Mutational Analysis of a Nanobody Designed Against a HigB Toxin

The target was a bacterial HigB family toxin of a type II toxin-antitoxin system, with the sequence: MRVISKKPLREYWGKRPDTKSALEHWWKVTRKARWRNFADVRQSFGSADQRFGWTIFNIGGNKCRLVAKIDHLRGRVYVHRVMTHGEYDRGDWLRE

The starting nanobody, numbered sequentially like the target, was: QVQLVESGGGLVQAGDSLRLSCAASGRISSDWAMAWFRQAPGKEREFVAAIIEEMGYRYYADSVRGRFTISKDNAKNTVNLRMNSLKSEDTAIYYCAAAEPSPGFLVDRAKNYDYWGQGTQVTVSS

Here is the predicted structure of the unmutated complex.
């Protein structure tokens, strides 16, 4: 998959350095993957979930949430936000 | 087909409270977003508040946070907006809106809502 972009990941681990290893792992796995559907996403990341057309990844257990839009046809992953567990639980990922 | 009907608008004084109701008819599930938007004369329609009952999410514009409360009465299939400490800046037509889930949905975007009520006028005088 083409990840668009790595910038939100770098910005997040710049503030939360303990998340860097887990976010880089997600990025490396995702770039090598060919996710034709959500079942393929869960083969790579068993805790992945879908809500309101977004895909939610649990990074490093409870270290952070990564919210993305996935274009399976074009093989693209658009990173919307990387956020704390609390920010995700409040629904901050559904706001601009 | 969904129909939305707002009620509870009127003329009030600054500092007063008002409660708006939105009655929904047709099929709305608990995972739909329901929202209030408002439009003052000569201005764009702006987001006020939203609720997604299944997720337990409630959202507010910064201009109304702490003054307005959105809630849903599932037994009556209604969404309510309790407006406290009203200001002249709150004067607008208030619209109820609803949306079913869609890819890339954002709760505070008017274009993401498929169903709209006719609006109810709220006028706050000094």

All structures and changes in binding reported here were predicted, not measured.

The first trial mutated the nanobody's Val107 to Leu in CDR3, where the valine formed a backbone-to-backbone hydrogen bond with the target's Leu94. The predicted outcome was a decline in binding, and the starting design remained the incumbent. No reliable pose emerged. Leucine has the same backbone groups, so its larger, differently branched side chain may have fitted poorly.

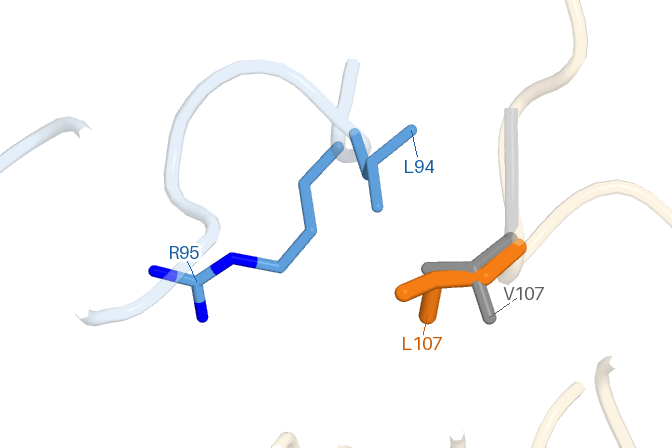
Val107 to Leu beside Leu94 and Arg95, with the old side chain gray, the new one orange and target residues blue. Each close-up shows one of several predicted models, with close polar atoms joined by dashes; the text counts only contacts that most of the models share.

The second trial changed Ile52 to Ser at a CDR2 position that packed against the target's Phe52. This greatly weakened predicted binding. The variant could not be placed with confidence, perhaps because a small polar residue removed hydrophobic support for the aromatic ring.

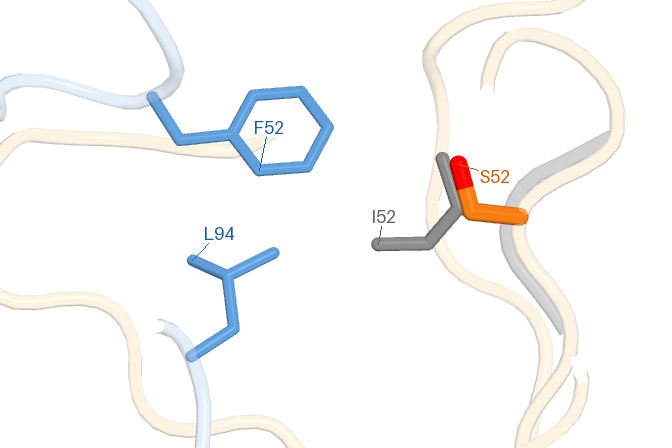
Ile52 to Ser, overlaid on the incumbent's pose, with target Phe52 and Leu94.

Next, Met55 to Gln in CDR2 was paired with Gly104 to Tyr in CDR3. The methionine rested on the target's Arg51, while the glycine grazed its Gly53 and Trp54. Modelled binding afterwards was much weaker, with no dependable pose. Tyrosine may have crowded the loop, but the two effects could not be separated.

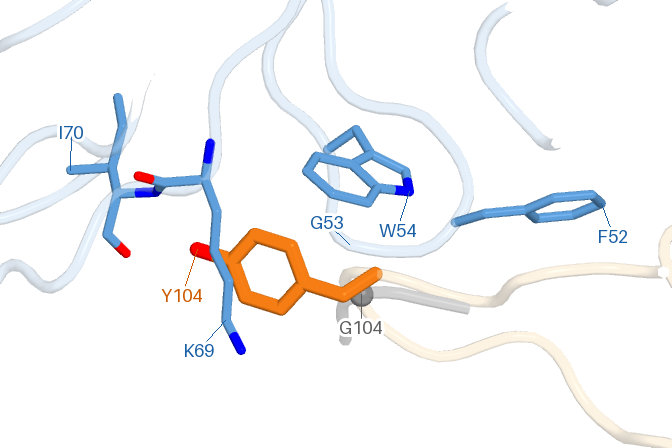
Gly104 to Tyr, overlaid on the incumbent's pose, near target Phe52, Gly53 and Trp54.

The fourth trial combined Ala99 to Thr and Leu106 to Phe, both in CDR3. The alanine had no stable target contact, whereas the leucine lay against the target's Leu94, Arg95 and Glu96. Predicted affinity improved, and the variant became the incumbent. Thr99 still made no stable contact, but Phe106 reached the target's Trp54 and His80 while keeping Arg95 and Glu96. The nanobody's Tyr57, Gly104 and Asp108 gained hydrogen bonds to the target backbone, although Tyr57 lost contact with Trp93. Aromatic packing was a plausible explanation, but neither mutation was tested alone.

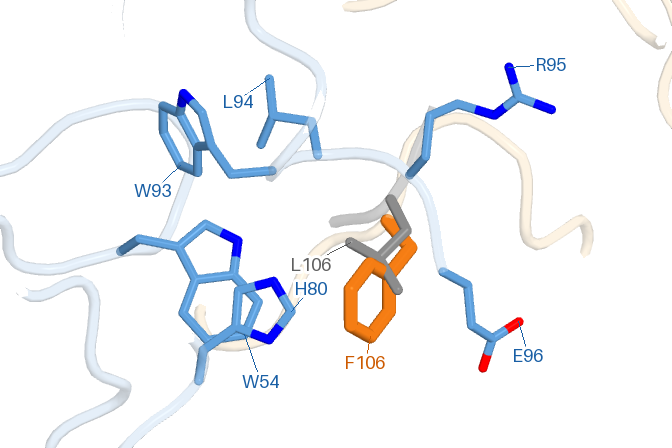
Leu106 to Phe among target Trp54, His80, Arg95 and Glu96.

The fifth trial introduced Tyr59 to Glu in CDR2 together with Phe106 to Gln. The tyrosine hydrogen-bonded to the backbone of the target's Gly91 and packed on Gly91, Leu94 and Arg95, while the phenylalanine spanned Trp54, His80, Arg95 and Glu96. In silico, affinity fell far below the incumbent's. No convincing pose was found, and the loss of either ring could have been responsible.

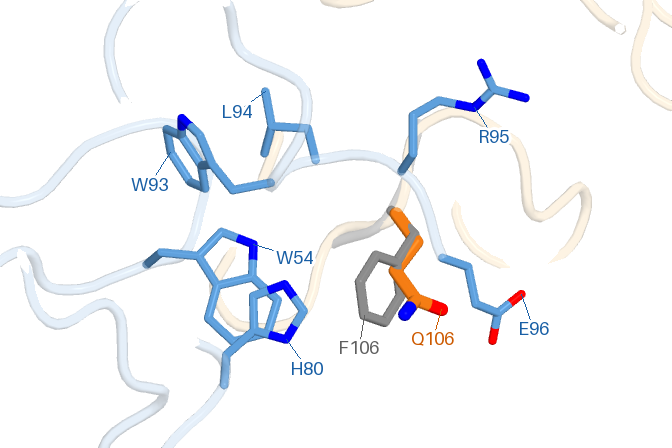
Phe106 to Gln, overlaid on the incumbent's pose, near target Trp54, His80 and Arg95.

The sixth trial changed Pro103 to Gln in CDR3, where the proline touched the target's Lys69. Incorporating this mutation boosted computed affinity, and it was carried forward. Glutamine kept the Lys69 contact and added a hydrogen bond to the backbone of Ile70. A flexible polar side chain apparently suited this strand of the target better than proline, which cannot donate a hydrogen bond.

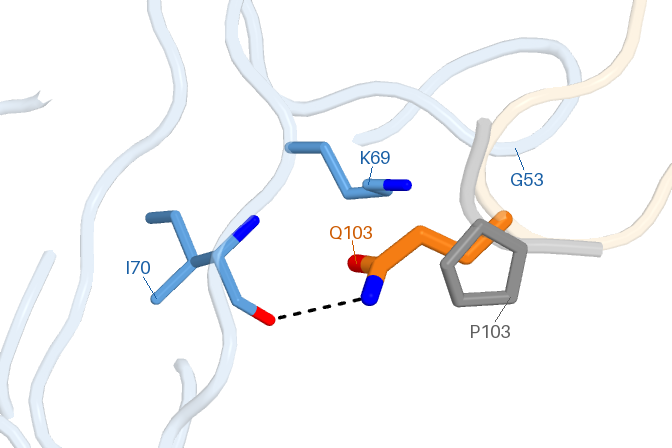
Pro103 to Gln beside target Lys69 and Ile70.

The seventh trial mutated Asp108 to Glu. This CDR3 aspartate formed a salt bridge with the target's Arg95 and hydrogen-bonded to the backbone of Glu96, despite their like charges. The predicted result was a steep decline in binding. Glutamate preserved the salt bridge but lost the hydrogen bond, and the nanobody's Tyr57 and Gln103 lost bonds to the backbones of Asp89 and Ile70, respectively. Charge alone seemed insufficient, and the extra methylene may have shifted the fit.

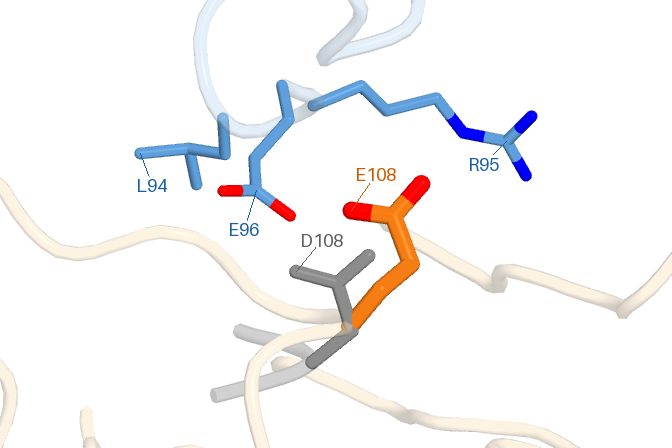
Asp108 to Glu beside target Arg95 and Glu96.

The eighth trial tested Phe106 to Gln alone, removing a ring that now touched the target's Trp54, His80, Leu94, Arg95 and Glu96. The mutation sharply weakened modelled binding and left no credible pose. A polar amide was probably a poor substitute for hydrophobic packing here. This mutation could therefore have sufficed to explain the fifth trial, leaving the effect of Glu59 unknown.

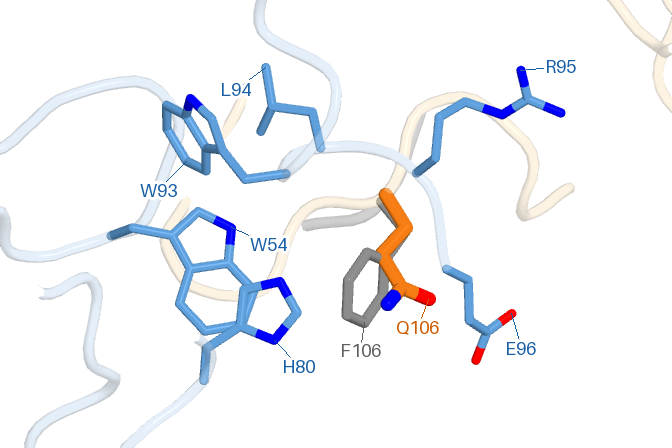
Phe106 to Gln, overlaid on the incumbent's pose, with target Trp54, His80 and Leu94.

The ninth trial changed Pro101 to Leu at a CDR3 position that leaned on the target's Phe52. Predicted binding became far weaker, and the pose was uncertain. Since leucine is also hydrophobic, proline's compact shape or its restraint of the loop may have mattered.

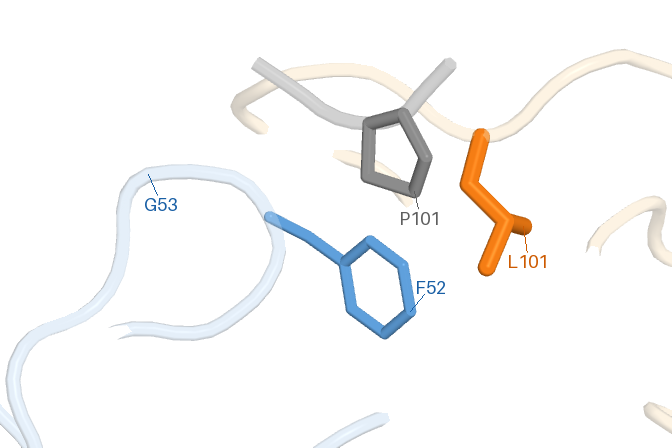
Pro101 to Leu near target Phe52 and Gly53.

The tenth trial mutated Gly104 to Arg, replacing a residue whose backbone hydrogen-bonded to that of the target's Gly53. Computed affinity was greatly reduced. Arginine packed on the target's Trp54 and Lys69, but the backbone bond disappeared, and the nanobody's Gln103 traded its bond to Ile70 for one to Lys69. A bulky side chain probably prevented the close backbone approach that glycine allowed.

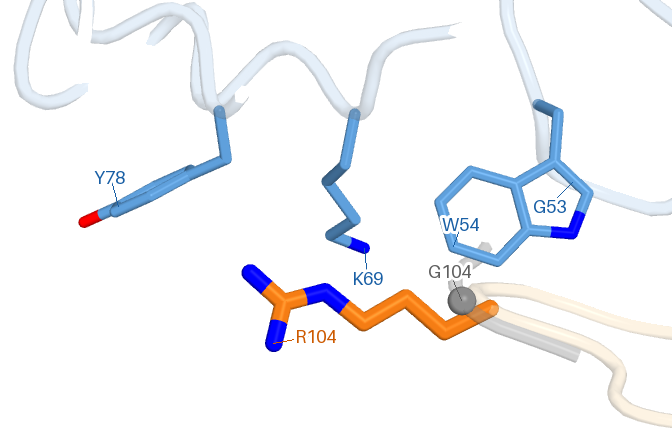
Gly104 to Arg with target Gly53, Trp54 and Lys69.

The eleventh trial changed Phe106 to Ser, at the site bounded by the target's Trp54, His80 and Leu94 to Glu96. In silico, affinity dropped well below the incumbent's. Serine touched only Glu96, and the nanobody's Gln103 lost its bond to Ile70. Together with the glutamine result, this suggested a need for both bulk and hydrophobicity.

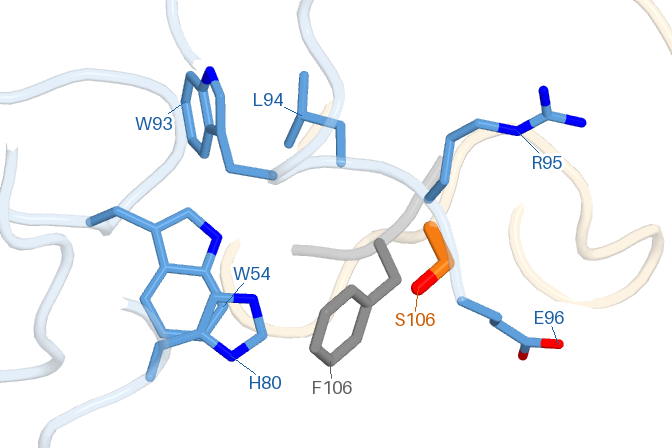
Phe106 to Ser amid target Trp54, His80, Leu94 and Glu96.

The twelfth trial combined Gln103 to Pro with Phe106 to Lys. The glutamine engaged the target's Lys69 and Ile70, and the phenylalanine covered the patch around Trp54 and His80. Incorporating both severely reduced predicted affinity. Pro103 lay against the target's Phe52, Gly53 and Trp54, and the nanobody's Gly104 lost its backbone bond. Lys106 kept Arg95 and Glu96 but sat near the target's positively charged Arg81. Repulsion and lost packing probably compounded the reversal of an earlier gain, though their shares were unresolved.

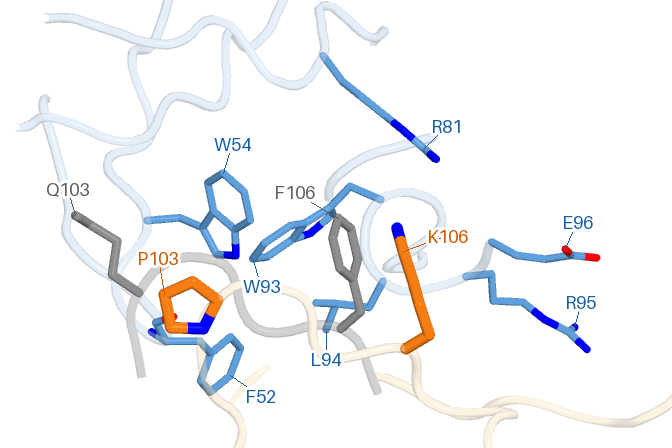
Gln103 to Pro and Phe106 to Lys, with target Phe52, Trp54, Arg81 and Glu96.

The thirteenth trial mutated Tyr57 to Trp in CDR2. The tyrosine hydrogen-bonded to the backbones of the target's Tyr88 and Asp89 and packed on Asp89, Arg90, Gly91 and Leu94. The modelled outcome was an improvement in binding, making this variant the incumbent. Tryptophan gave up the Tyr88 bond but kept the other contacts and extended to the target's Phe52 and Trp93. The indole presumably covered more of this largely helical surface while still supplying a hydrogen bond donor.

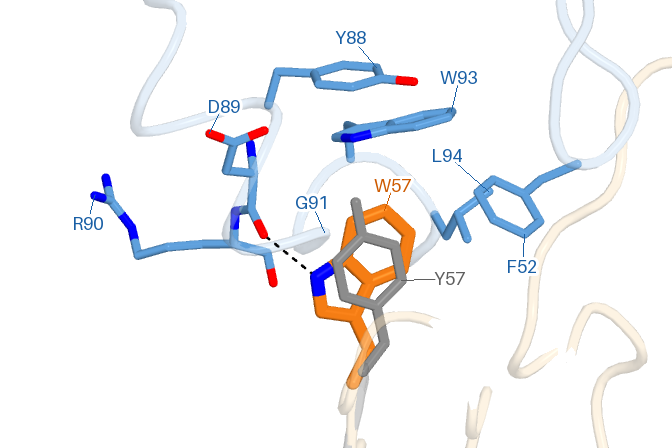
Tyr57 to Trp with target Phe52, Asp89, Trp93 and Leu94.

The fourteenth trial paired Gly104 to Ile with Asp108 to Tyr. The glycine bonded to the target's Gly53, and the aspartate to its Arg95 and Glu96. Together they drastically weakened predicted binding, and no trustworthy pose remained. Crowding at the first site and loss of charge at the second were both plausible causes.

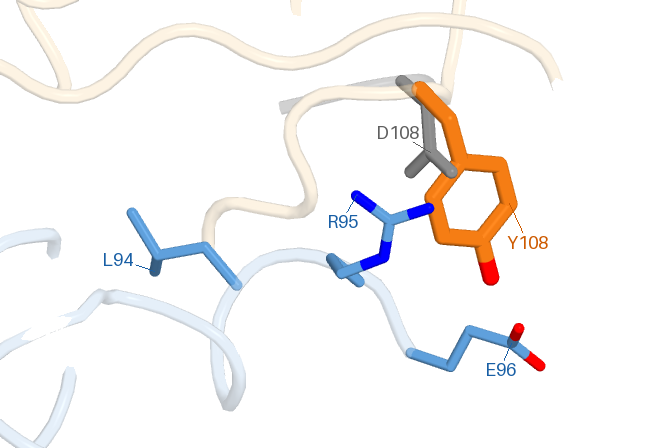
Asp108 to Tyr near target Arg95 and Glu96.

The fifteenth trial introduced Asp31 to Gly in CDR1 and Ser102 to Gly in CDR3. Both original residues brushed the target's Phe52, and the serine also skimmed Gly53. Computed binding stayed about the same, and the incumbent was retained. The glycines made the same marginal contacts, suggesting that neither side chain had contributed much.

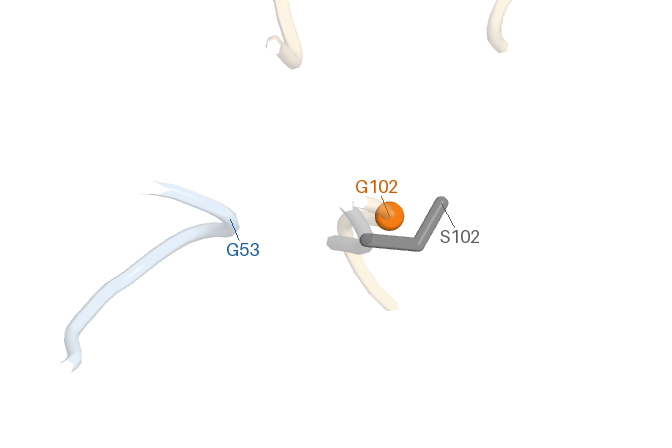
Ser102 to Gly beside target Gly53.

The sixteenth trial joined Tyr59 to Trp with Asp108 to Arg. The tyrosine lay along the target's Gly91, Leu94 and Arg95, and the aspartate paired with Arg95. Predicted affinity was heavily reduced. Trp59 reproduced the tyrosine's contacts, whereas Arg108 lost the salt bridge and the Glu96 hydrogen bond and placed a positive charge beside Arg95. Charge reversal was the likelier cause, although it was not isolated.

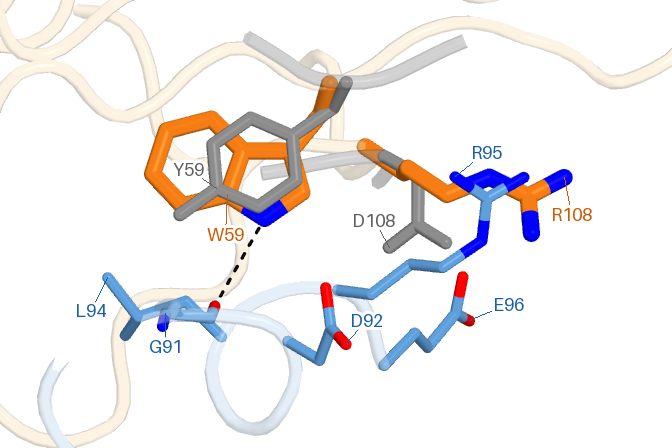
Tyr59 to Trp and Asp108 to Arg, with target Gly91, Leu94, Arg95 and Glu96.

The seventeenth trial changed Arg109 to Lys in CDR3, where the arginine formed a salt bridge with the target's Glu96. In silico, affinity was on par with that of the incumbent, which was kept. Lysine maintained the bridge and also packed on Glu96, so either positive side chain appeared adequate.

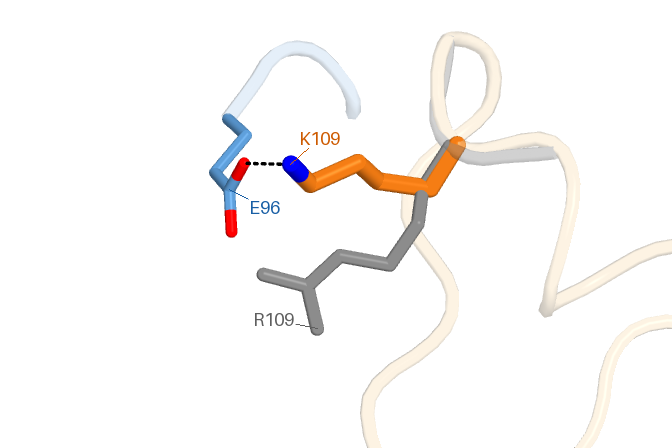
Arg109 to Lys beside target Glu96.

The eighteenth trial mutated Trp57 to Phe, replacing the indole that stretched from the target's Phe52 to Trp93 and bonded to the Asp89 backbone. Incorporating it cut predicted affinity substantially. Phenylalanine retained only Arg90, Gly91 and Leu94. The nanobody's Tyr59 also lost hold of Gly91, and its Glu54 lost a salt bridge to Arg51. Aromaticity alone seemed inadequate without tryptophan's reach and hydrogen bond donor.

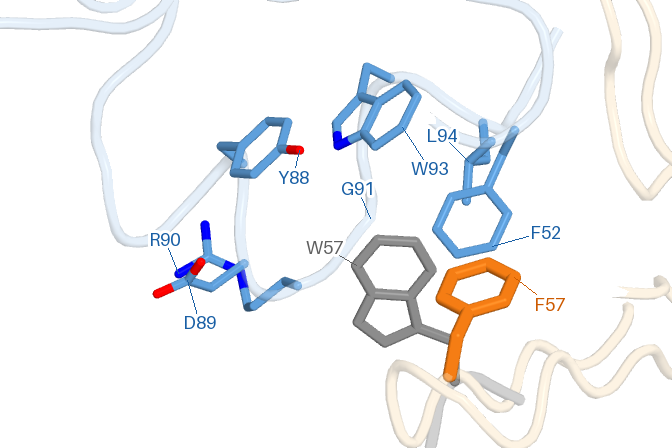
Trp57 to Phe with target Phe52, Asp89, Arg90 and Trp93.

The best design overall came from the thirteenth trial and carried Tyr57 to Trp, Ala99 to Thr, Pro103 to Gln and Leu106 to Phe. It had a confidently modelled interface and was predicted to bind far better than the start. Its sequence was: QVQLVESGGGLVQAGDSLRLSCAASGRISSDWAMAWFRQAPGKEREFVAAIIEEMGWRYYADSVRGRFTISKDNAKNTVNLRMNSLKSEDTAIYYCAATEPSQGFFVDRAKNYDYWGQGTQVTVSS

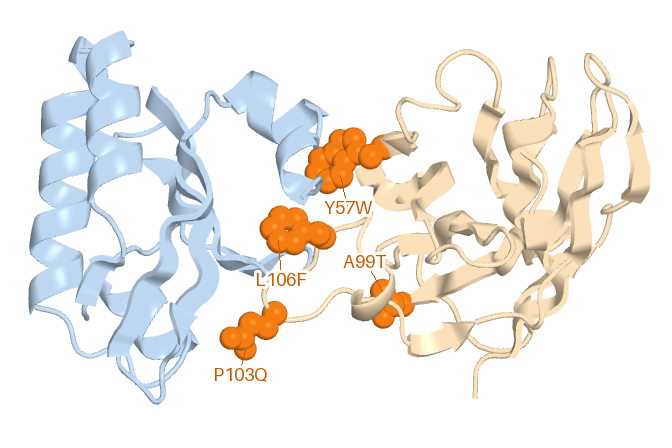
The final complex, with the target pale blue, the nanobody pale orange and side chains differing from the start as orange spheres.

The predictions favored a binder whose CDR2 and CDR3 gripped the target around Phe52 to Trp54 and Asp89 to Glu96. Nanobody position 57 did best with a large aromatic hydrogen bond donor, and position 106 with a bulky hydrophobic residue against the target's Trp54 and His80. The nanobody's Ile52 and Pro101 supported the target's Phe52, its Tyr59 lay over Gly91, and its Gly104 and Val107 paired with the target backbone. Glutamine was preferred to proline at 103, although its Ile70 bond was absent from the final model. Position 108 called for the short acid aspartate opposite Arg95, while 109 accepted arginine or lysine opposite Glu96. The predictions argued against polar or charged residues at 106, serine at 52, phenylalanine at 57, and added bulk at 101, 104, 107 or 108.